The starting design was a 63-residue minibinder of three helices, modelled against an antibiotic biosynthesis monooxygenase from a Polyangiaceae bacterium. It lay across a largely helical face of the target. All structures and binding effects described here were computed, and none was measured.

Target sequence: MIEIQVVAKFAIKDGNLDEFKRVANEAMAIVREKEAGTLAYDWYFDDENTTCVVIQRYSSPAALLHHIRHVSGHLAELSKLASRSIEVYGIIPPELAEIIAPFGAKIFVPQLWLERQAV

Starting binder: MSRRYTMLNYLDKDELREMLPNLAKYIEGSIELYAEDGDEKFRIWAIQAIIVYAATKKSLQSR

Co-folded model of the target and the binder:
């Protein structure tokens, strides 16, 4: 299992929704154009538009590294607009763990998983 | 240090050059958050990002 999943959660500060969405759209445009290894980059808002959850899937550790080099600046902007947490799920090489540590990433390793045969 | 950052070898020269200004923006942002908020996590994020920035720059220079 070499895919990496990432969940980022943002609690958007009052008055920052429009700017938050602007930055999110910039990041999405980069991912669409430059990141074949980003398999999912899905942004969800609750009914009040106060919490945003981003569900991400990367084909490999290298794919996550490419994402970081593209959008770590956008994460800086989002972090001014919202408090946030980042959880990373998968088998993370120690070198990548050091690279993602500045982003406050909490790493969860697989223990049990469902695997089904493709039809 | 070189063993700790061998994944940077996945990036070519141009990709490493692109990463540096993005990391710099993240470092500056974390320092600003620390100055405004005082939460220690922002200081830790900034320090850790400085270490990654230094490793990235060293990897670029070794090319």
């Amino acid at each position: 299992m070499i895919e990496i999943q990432v969940v980022a959660k943002f609690a958007i500060k009052d008055g920052n929704l429009d700017e938050f969405k602007r930055v999110a759209n910039e990041a999405m445009a980069i991912v669409r154009e430059k990141e074949a290894g980003t398999l999912a980059y899905d942004w969800y808002f609750d009914d009040e538009n106060t919490t945003c959850v981003v569900i991400q899937r990367y084909s490999s550790p290298a794919a996550l590294l490419h994402h970081i080099r593209h959008v770590s600046g956008h994460l800086a902007e989002l972090s001014k607009l919202a408090s946030r947490s980042i959880e990373v799920y998968g088998i993370i090489p120690p070198e990548l763990a050091e690279i993602i540590a500045p982003f406050g990433a909490k790493i969860f390793v697989p223990q049990l998983w469902l695997e089904r045969q493709a039809v | 240090m070189s063993r700790r950052y061998t994944m940077l070898n996945y990036l070519d020269k141009d990709e490493l050059r692109e990463m540096l200004p993005n990391l710099a923006k993240y470092i500056e942002g974390s320092i600003e958050l620390y100055a405004e908020d005082g939460d220690e996590k922002f200081r830790i994020w900034a320090i850790q990002a400085i270490i990654v920035y230094a490793a990235t720059k060293k990897s670029l220079q070794s090319r």

The binder's N-terminal loop and first helix lay against target Leu65 and the stretch from Glu95 to Ile99. Its second helix ran from target Arg69 to Lys80, and its third covered Pro102. Mutations below are always in the binder, and each variant was built on the running best and compared with it.

The first variant, L11Y, replaced a loop leucine that packed against target Leu65 and Arg69. It was far inferior by the score. No reliable binding pose emerged, suggesting that this spot could not accommodate a long, rigid aromatic side chain.

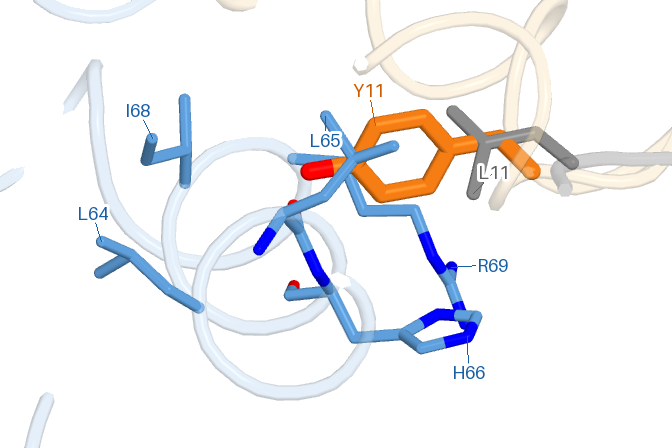
L11Y laid onto the earlier pose near target Leu65 and Arg69, with the old side chain gray, the new one orange and target residues blue. Throughout, dashed lines are the polar contacts of just the one model drawn; the description keeps to bonds found in a majority of the models.

Next came R4N, M19E and A49W together. Binder Arg4 had formed a salt bridge with target Glu98, Met19 had rested on Arg69, and Ala49 on Pro102. The combination was predicted to be very harmful, and the complex could not be modelled with confidence. A lost charge pair, a carboxylate in a packing position or an oversized ring could each have been responsible.

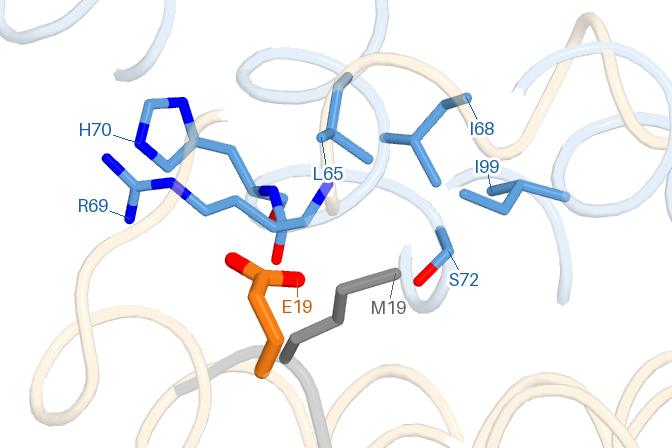
M19E on the earlier pose, with target Leu65, Arg69 and Ile99.

Another variant combined E15L, K25M and V52T. On the second helix, Glu15 had packed and paired with target Arg69, while Lys25 touched Gly73 and paired with Glu77. Val52, on the third, lay against target Ile99 and Pro102. By the score this variant was greatly inferior, and its placement was uncertain. It removed salt bridges and put a hydroxyl on a nonpolar patch, but these effects could not be separated.

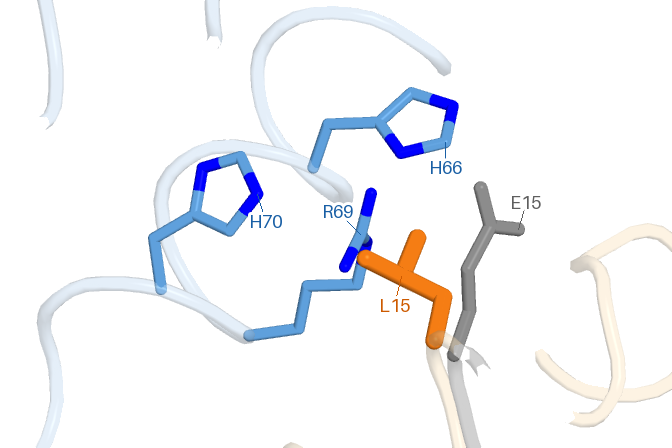
E15L on the earlier pose, beside target His66, Arg69 and His70.

V52E changed only the valine facing target Ile99 and Pro102. The prediction was of severe harm, with no dependable pose. A carboxylate there would probably lose water without gaining a partner, and target Glu98 nearby could repel it.

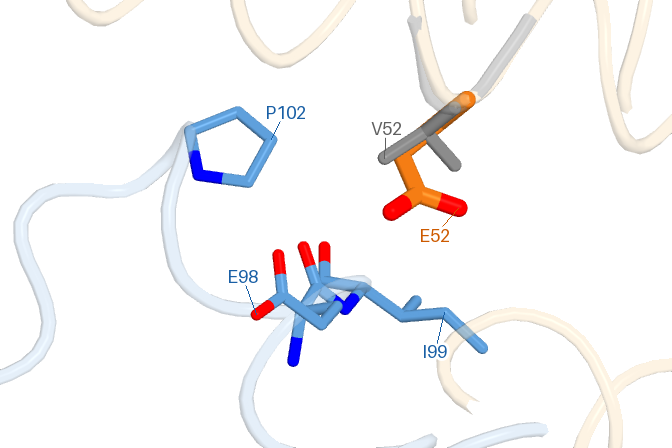
V52E on the earlier pose, facing target Glu98, Ile99 and Pro102.

L8M altered a first-helix leucine that leaned on target Ile99. It proved inferior by the score. Met8 found no lasting contact, and although binder Met7 and Tyr10 gained some, Arg4 and Tyr5 let go of target Glu98. The branched leucine may have held this end in register better than flexible methionine.

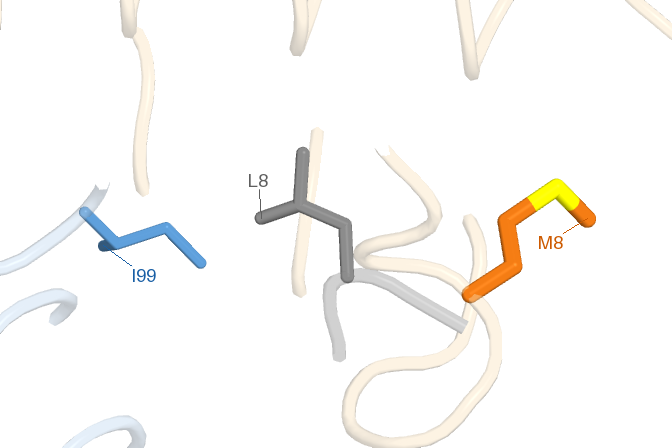
L8M with target Ile99.

E15Y exchanged the glutamate paired with target Arg69 for tyrosine. This was predicted to be strongly harmful. The model gave no trustworthy pose, which could reflect the lost charge, the bulk of the ring, or both.

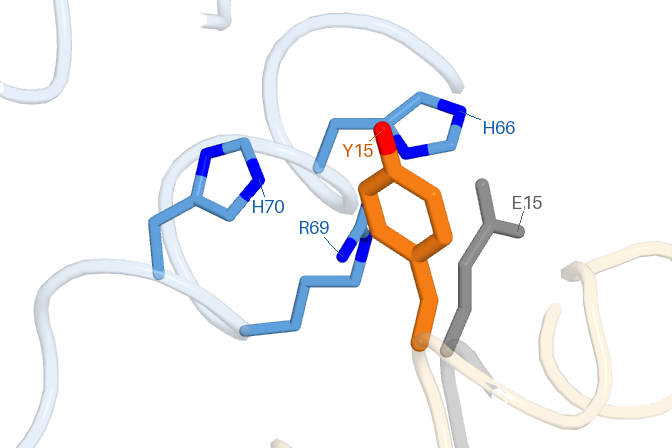
E15Y on the earlier pose, near target His66, Arg69 and His70.

M7I, L11Y and E15R were then tried together. Binder Met7 had nestled among target Pro61, Leu65, Pro93, Glu95 and Leu96, while Leu11 and Glu15 flanked Arg69. The result was far inferior by the score, again without a credible pose. L11Y had done as much alone, so little could be inferred about the other two.

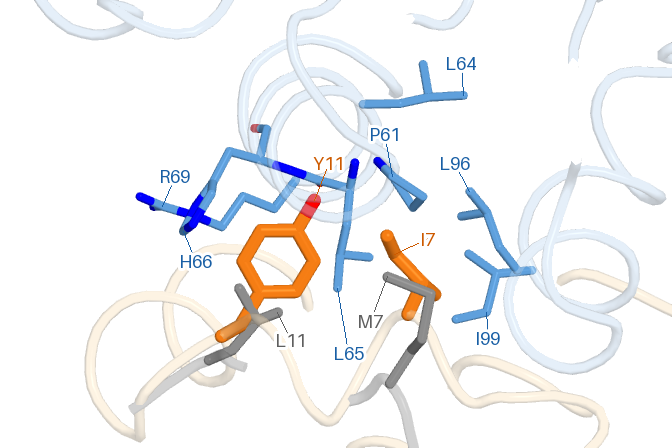
M7I and L11Y on the earlier pose, with target Pro61, Leu65, Arg69 and Leu96.

Y5F removed the hydroxyl from a loop tyrosine lying on target Glu98 and Ile99. The mutation was predicted to be helpful and entered the running best. Phe5 kept the same partners, binder Arg4 and Met7 gained packing, and Thr6 lost its hydrogen bond to target Glu95. The ring apparently did the useful work, and the hydroxyl may have been costly to shield from water.

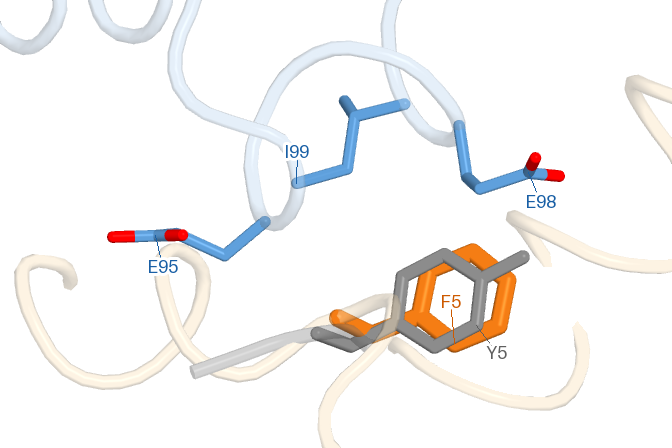
Y5F beside target Glu95, Glu98 and Ile99.

The next variant carried F5M, L8A and K25I, changing the ring on target Glu98 and Ile99, the leucine on Ile99, and the lysine by Gly73 and Glu77. It came out markedly inferior by the score. Neither Met5 nor Ala8 held on to the target, Ile25 reached only Gly73, and binder Arg4 lost Glu98. Stripping nonpolar surface from around Ile99 was a plausible cause, though the lysine's salt bridge went too.

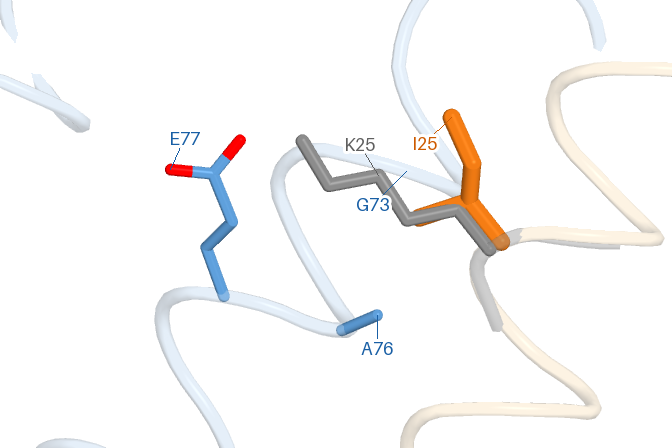
K25I with target Gly73, Ala76 and Glu77.

P21E, Q48K and K57Y followed. Binder Pro21 and Lys57 had no persistent target contact, whereas Gln48 lay over target Ala101 and Pro102. This variant was superior by the score, and all three mutations were carried forward. Lys48 packed as the glutamine had, and Glu21 and Tyr57 stayed off the interface. Binder Thr6 and Met7 gained hydrogen bonds to target Glu95, while Leu8 left Ile99. Replacing proline may have steadied the second helix, but no mutation was tested alone.

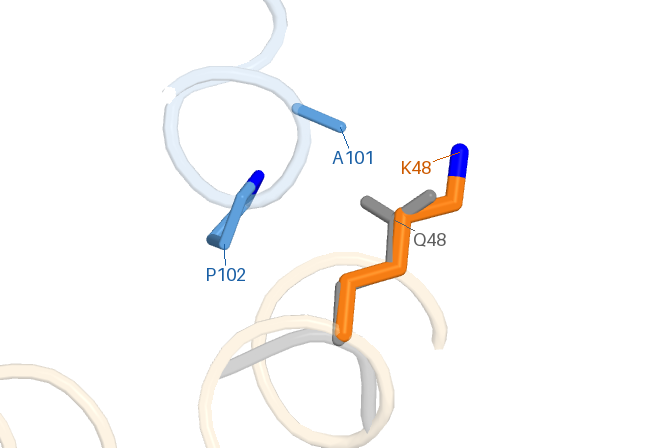
Q48K over target Ala101 and Pro102.

E15K and N22D changed the partner of target Arg69 and an asparagine hydrogen-bonded to the backbone of Arg69 and His70. The pair was predicted to be highly harmful. The binder adopted a different pose, with Lys15 out of contact and Asp22 by target Ser60, Ala62 and His66. Lysine could have been repelled by Arg69, and aspartate lacks asparagine's ability to donate a hydrogen bond to backbone carbonyls.

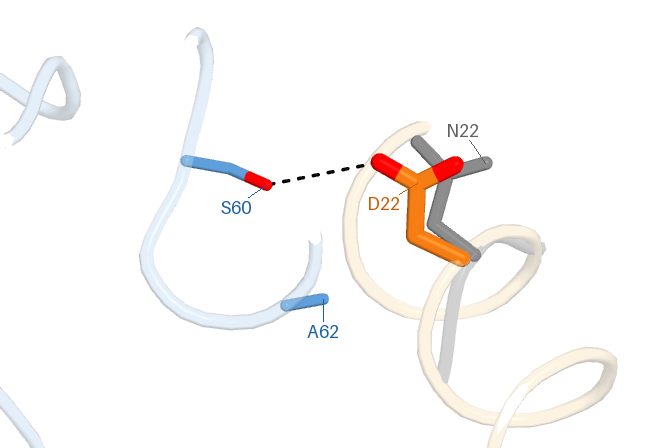
N22D with target Ser60 and Ala62, the old binder laid onto the new pose.

R4K, L11M and V52I were more conservative. Binder Arg4 by now only grazed target Glu95, Leu11 still met Leu65 and Arg69, and Val52 covered Ile99 and Pro102. Together they were predicted to be harmless, but with no gain they were not kept. Each new residue retained its predecessor's contacts, as might be expected from such similar chemistry.

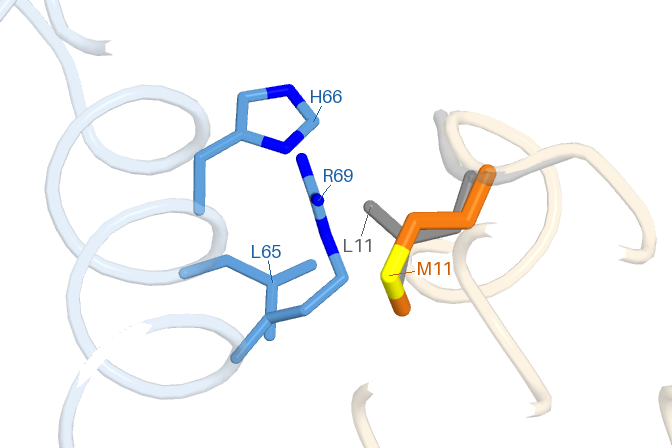
L11M against target Leu65, His66 and Arg69.

L11I, E15D and L23E again altered the leucine and glutamate around target Arg69, along with a leucine that brushed Ser72 and Phe103. The score placed this variant as inferior. Asp15 kept the salt bridge, but Ile11 no longer reached target Leu65, binder Tyr10 lost Ala62 and Leu65, and Glu23 only skimmed Ser72. Poorer packing on Leu65 may have contributed, as may the new charge at position 23.

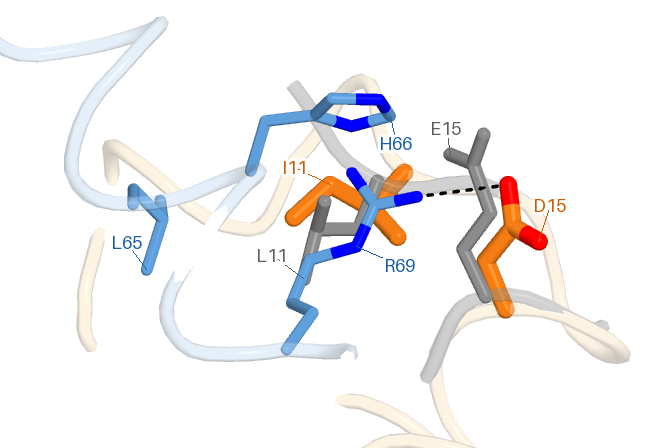
L11I and E15D near target Leu65, His66 and Arg69.

E15D was also combined with R3L and A49V. Binder Arg3 was then paired with target Glu98, Glu15 with Arg69, and Ala49 sat on Pro102. The predicted harm was large. Asp15 preserved its pairing, but Leu3 made no stable contact. Val49 touched Pro102 while binder Lys48 lost Ala101 and Val52 lost Pro102, so the larger side chain may have propped the third helix away. The missing Glu98 salt bridge was another candidate.

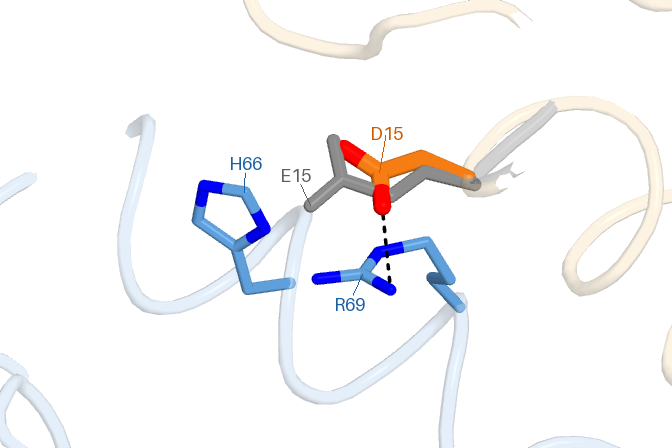
E15D beside target His66 and Arg69.

T6P and V52I replaced a threonine hydrogen-bonded to target Glu95 and the valine on Ile99 and Pro102. The pair was predicted to be helpful and joined the running best. Pro6 and binder Phe5 now packed on Glu95, Ile52 touched only Ile99, and binder Glu18 regained a salt bridge with target Lys34. Proline often suits the start of a helix and may have stiffened this segment, although neither mutation was isolated.

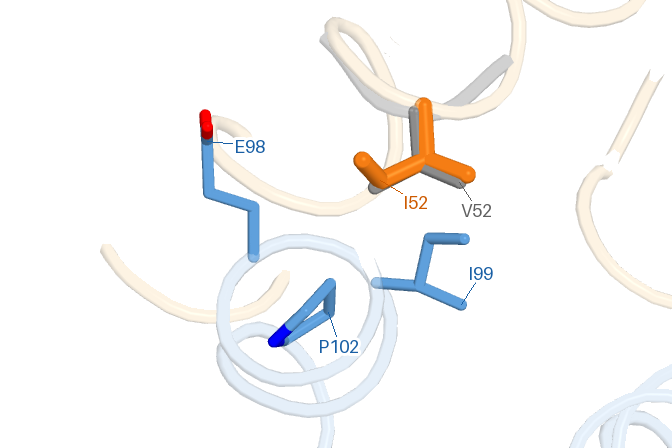
V52I with target Glu98, Ile99 and Pro102.

Y26W enlarged a second-helix tyrosine that packed among target Leu75, Ala76, Pro102 and Phe103 and hydrogen-bonded to Arg84 and the Pro102 backbone. Tryptophan was inferior by the score. It retained the packing and the backbone bond but lost the bond to Arg84. The likely reason is that tyrosine's hydroxyl can both donate and accept, whereas the indole NH only donates.

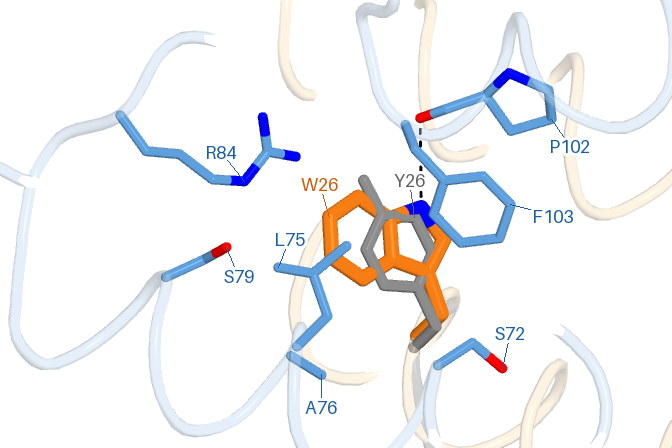
Y26W among target Leu75, Ala76, Arg84, Pro102 and Phe103.

E15H put histidine in place of the glutamate paired with target Arg69. It was predicted to be harmless, leaving the running best unchanged. His15 packed on Arg69 without a salt bridge, so the charge appeared dispensable in this design. The earlier result with tyrosine may therefore have owed more to size.

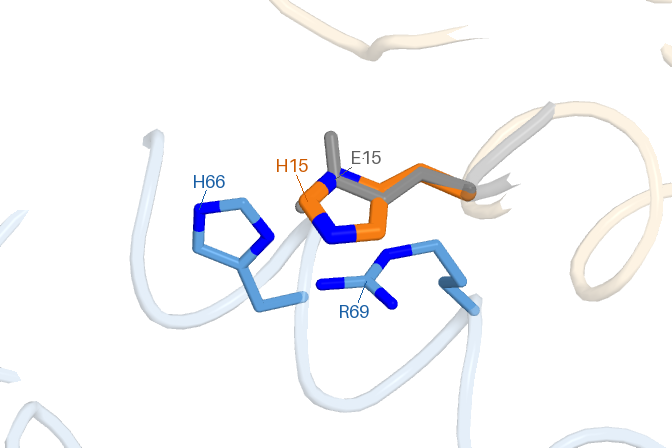
E15H next to target His66 and Arg69.

The best design overall carried Y5F, T6P, P21E, Q48K, V52I and K57Y. It was far superior to the start by the score, and its interface was predicted with confidence.

Final binder: MSRRFPMLNYLDKDELREMLENLAKYIEGSIELYAEDGDEKFRIWAIKAIIIYAATYKSLQSR

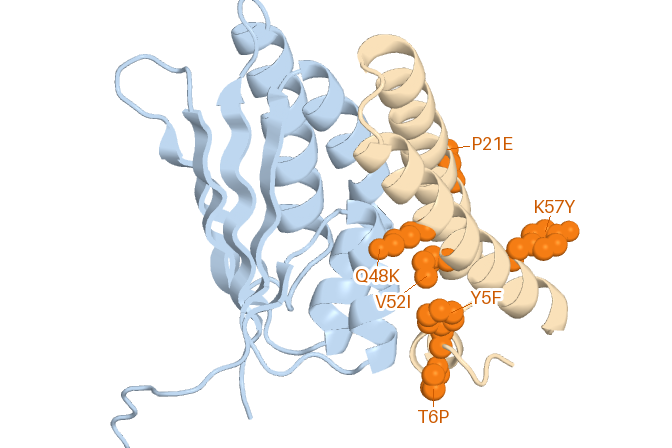
The final complex, with the target pale blue, the binder pale orange and the side chains that differ from the start as orange spheres.

For this target, the predictions favor nonpolar cover over Leu65, Ile99 and Pro102. In the binder, that means phenylalanine at position 5, methionine at 7, leucine or perhaps methionine at 11, and valine or isoleucine at 52, with proline suiting position 6. Position 26 favors tyrosine, which combines packing with a bond to target Arg84. Around target Arg69, the favored arrangement has glutamate or histidine at binder position 15, with Glu18, Met19 and Asn22 alongside. An N-terminal arginine facing target Glu98 and binder Glu32 facing Lys80 supply further charge pairs.

The predictions argue against tyrosine at 11 or 15, methionine at 8, tryptophan at 26 and an acid at 52. On weaker evidence, drawn only from combined mutations, they also discourage a positive charge at 15, aspartate at 22 and anything larger than alanine at 49.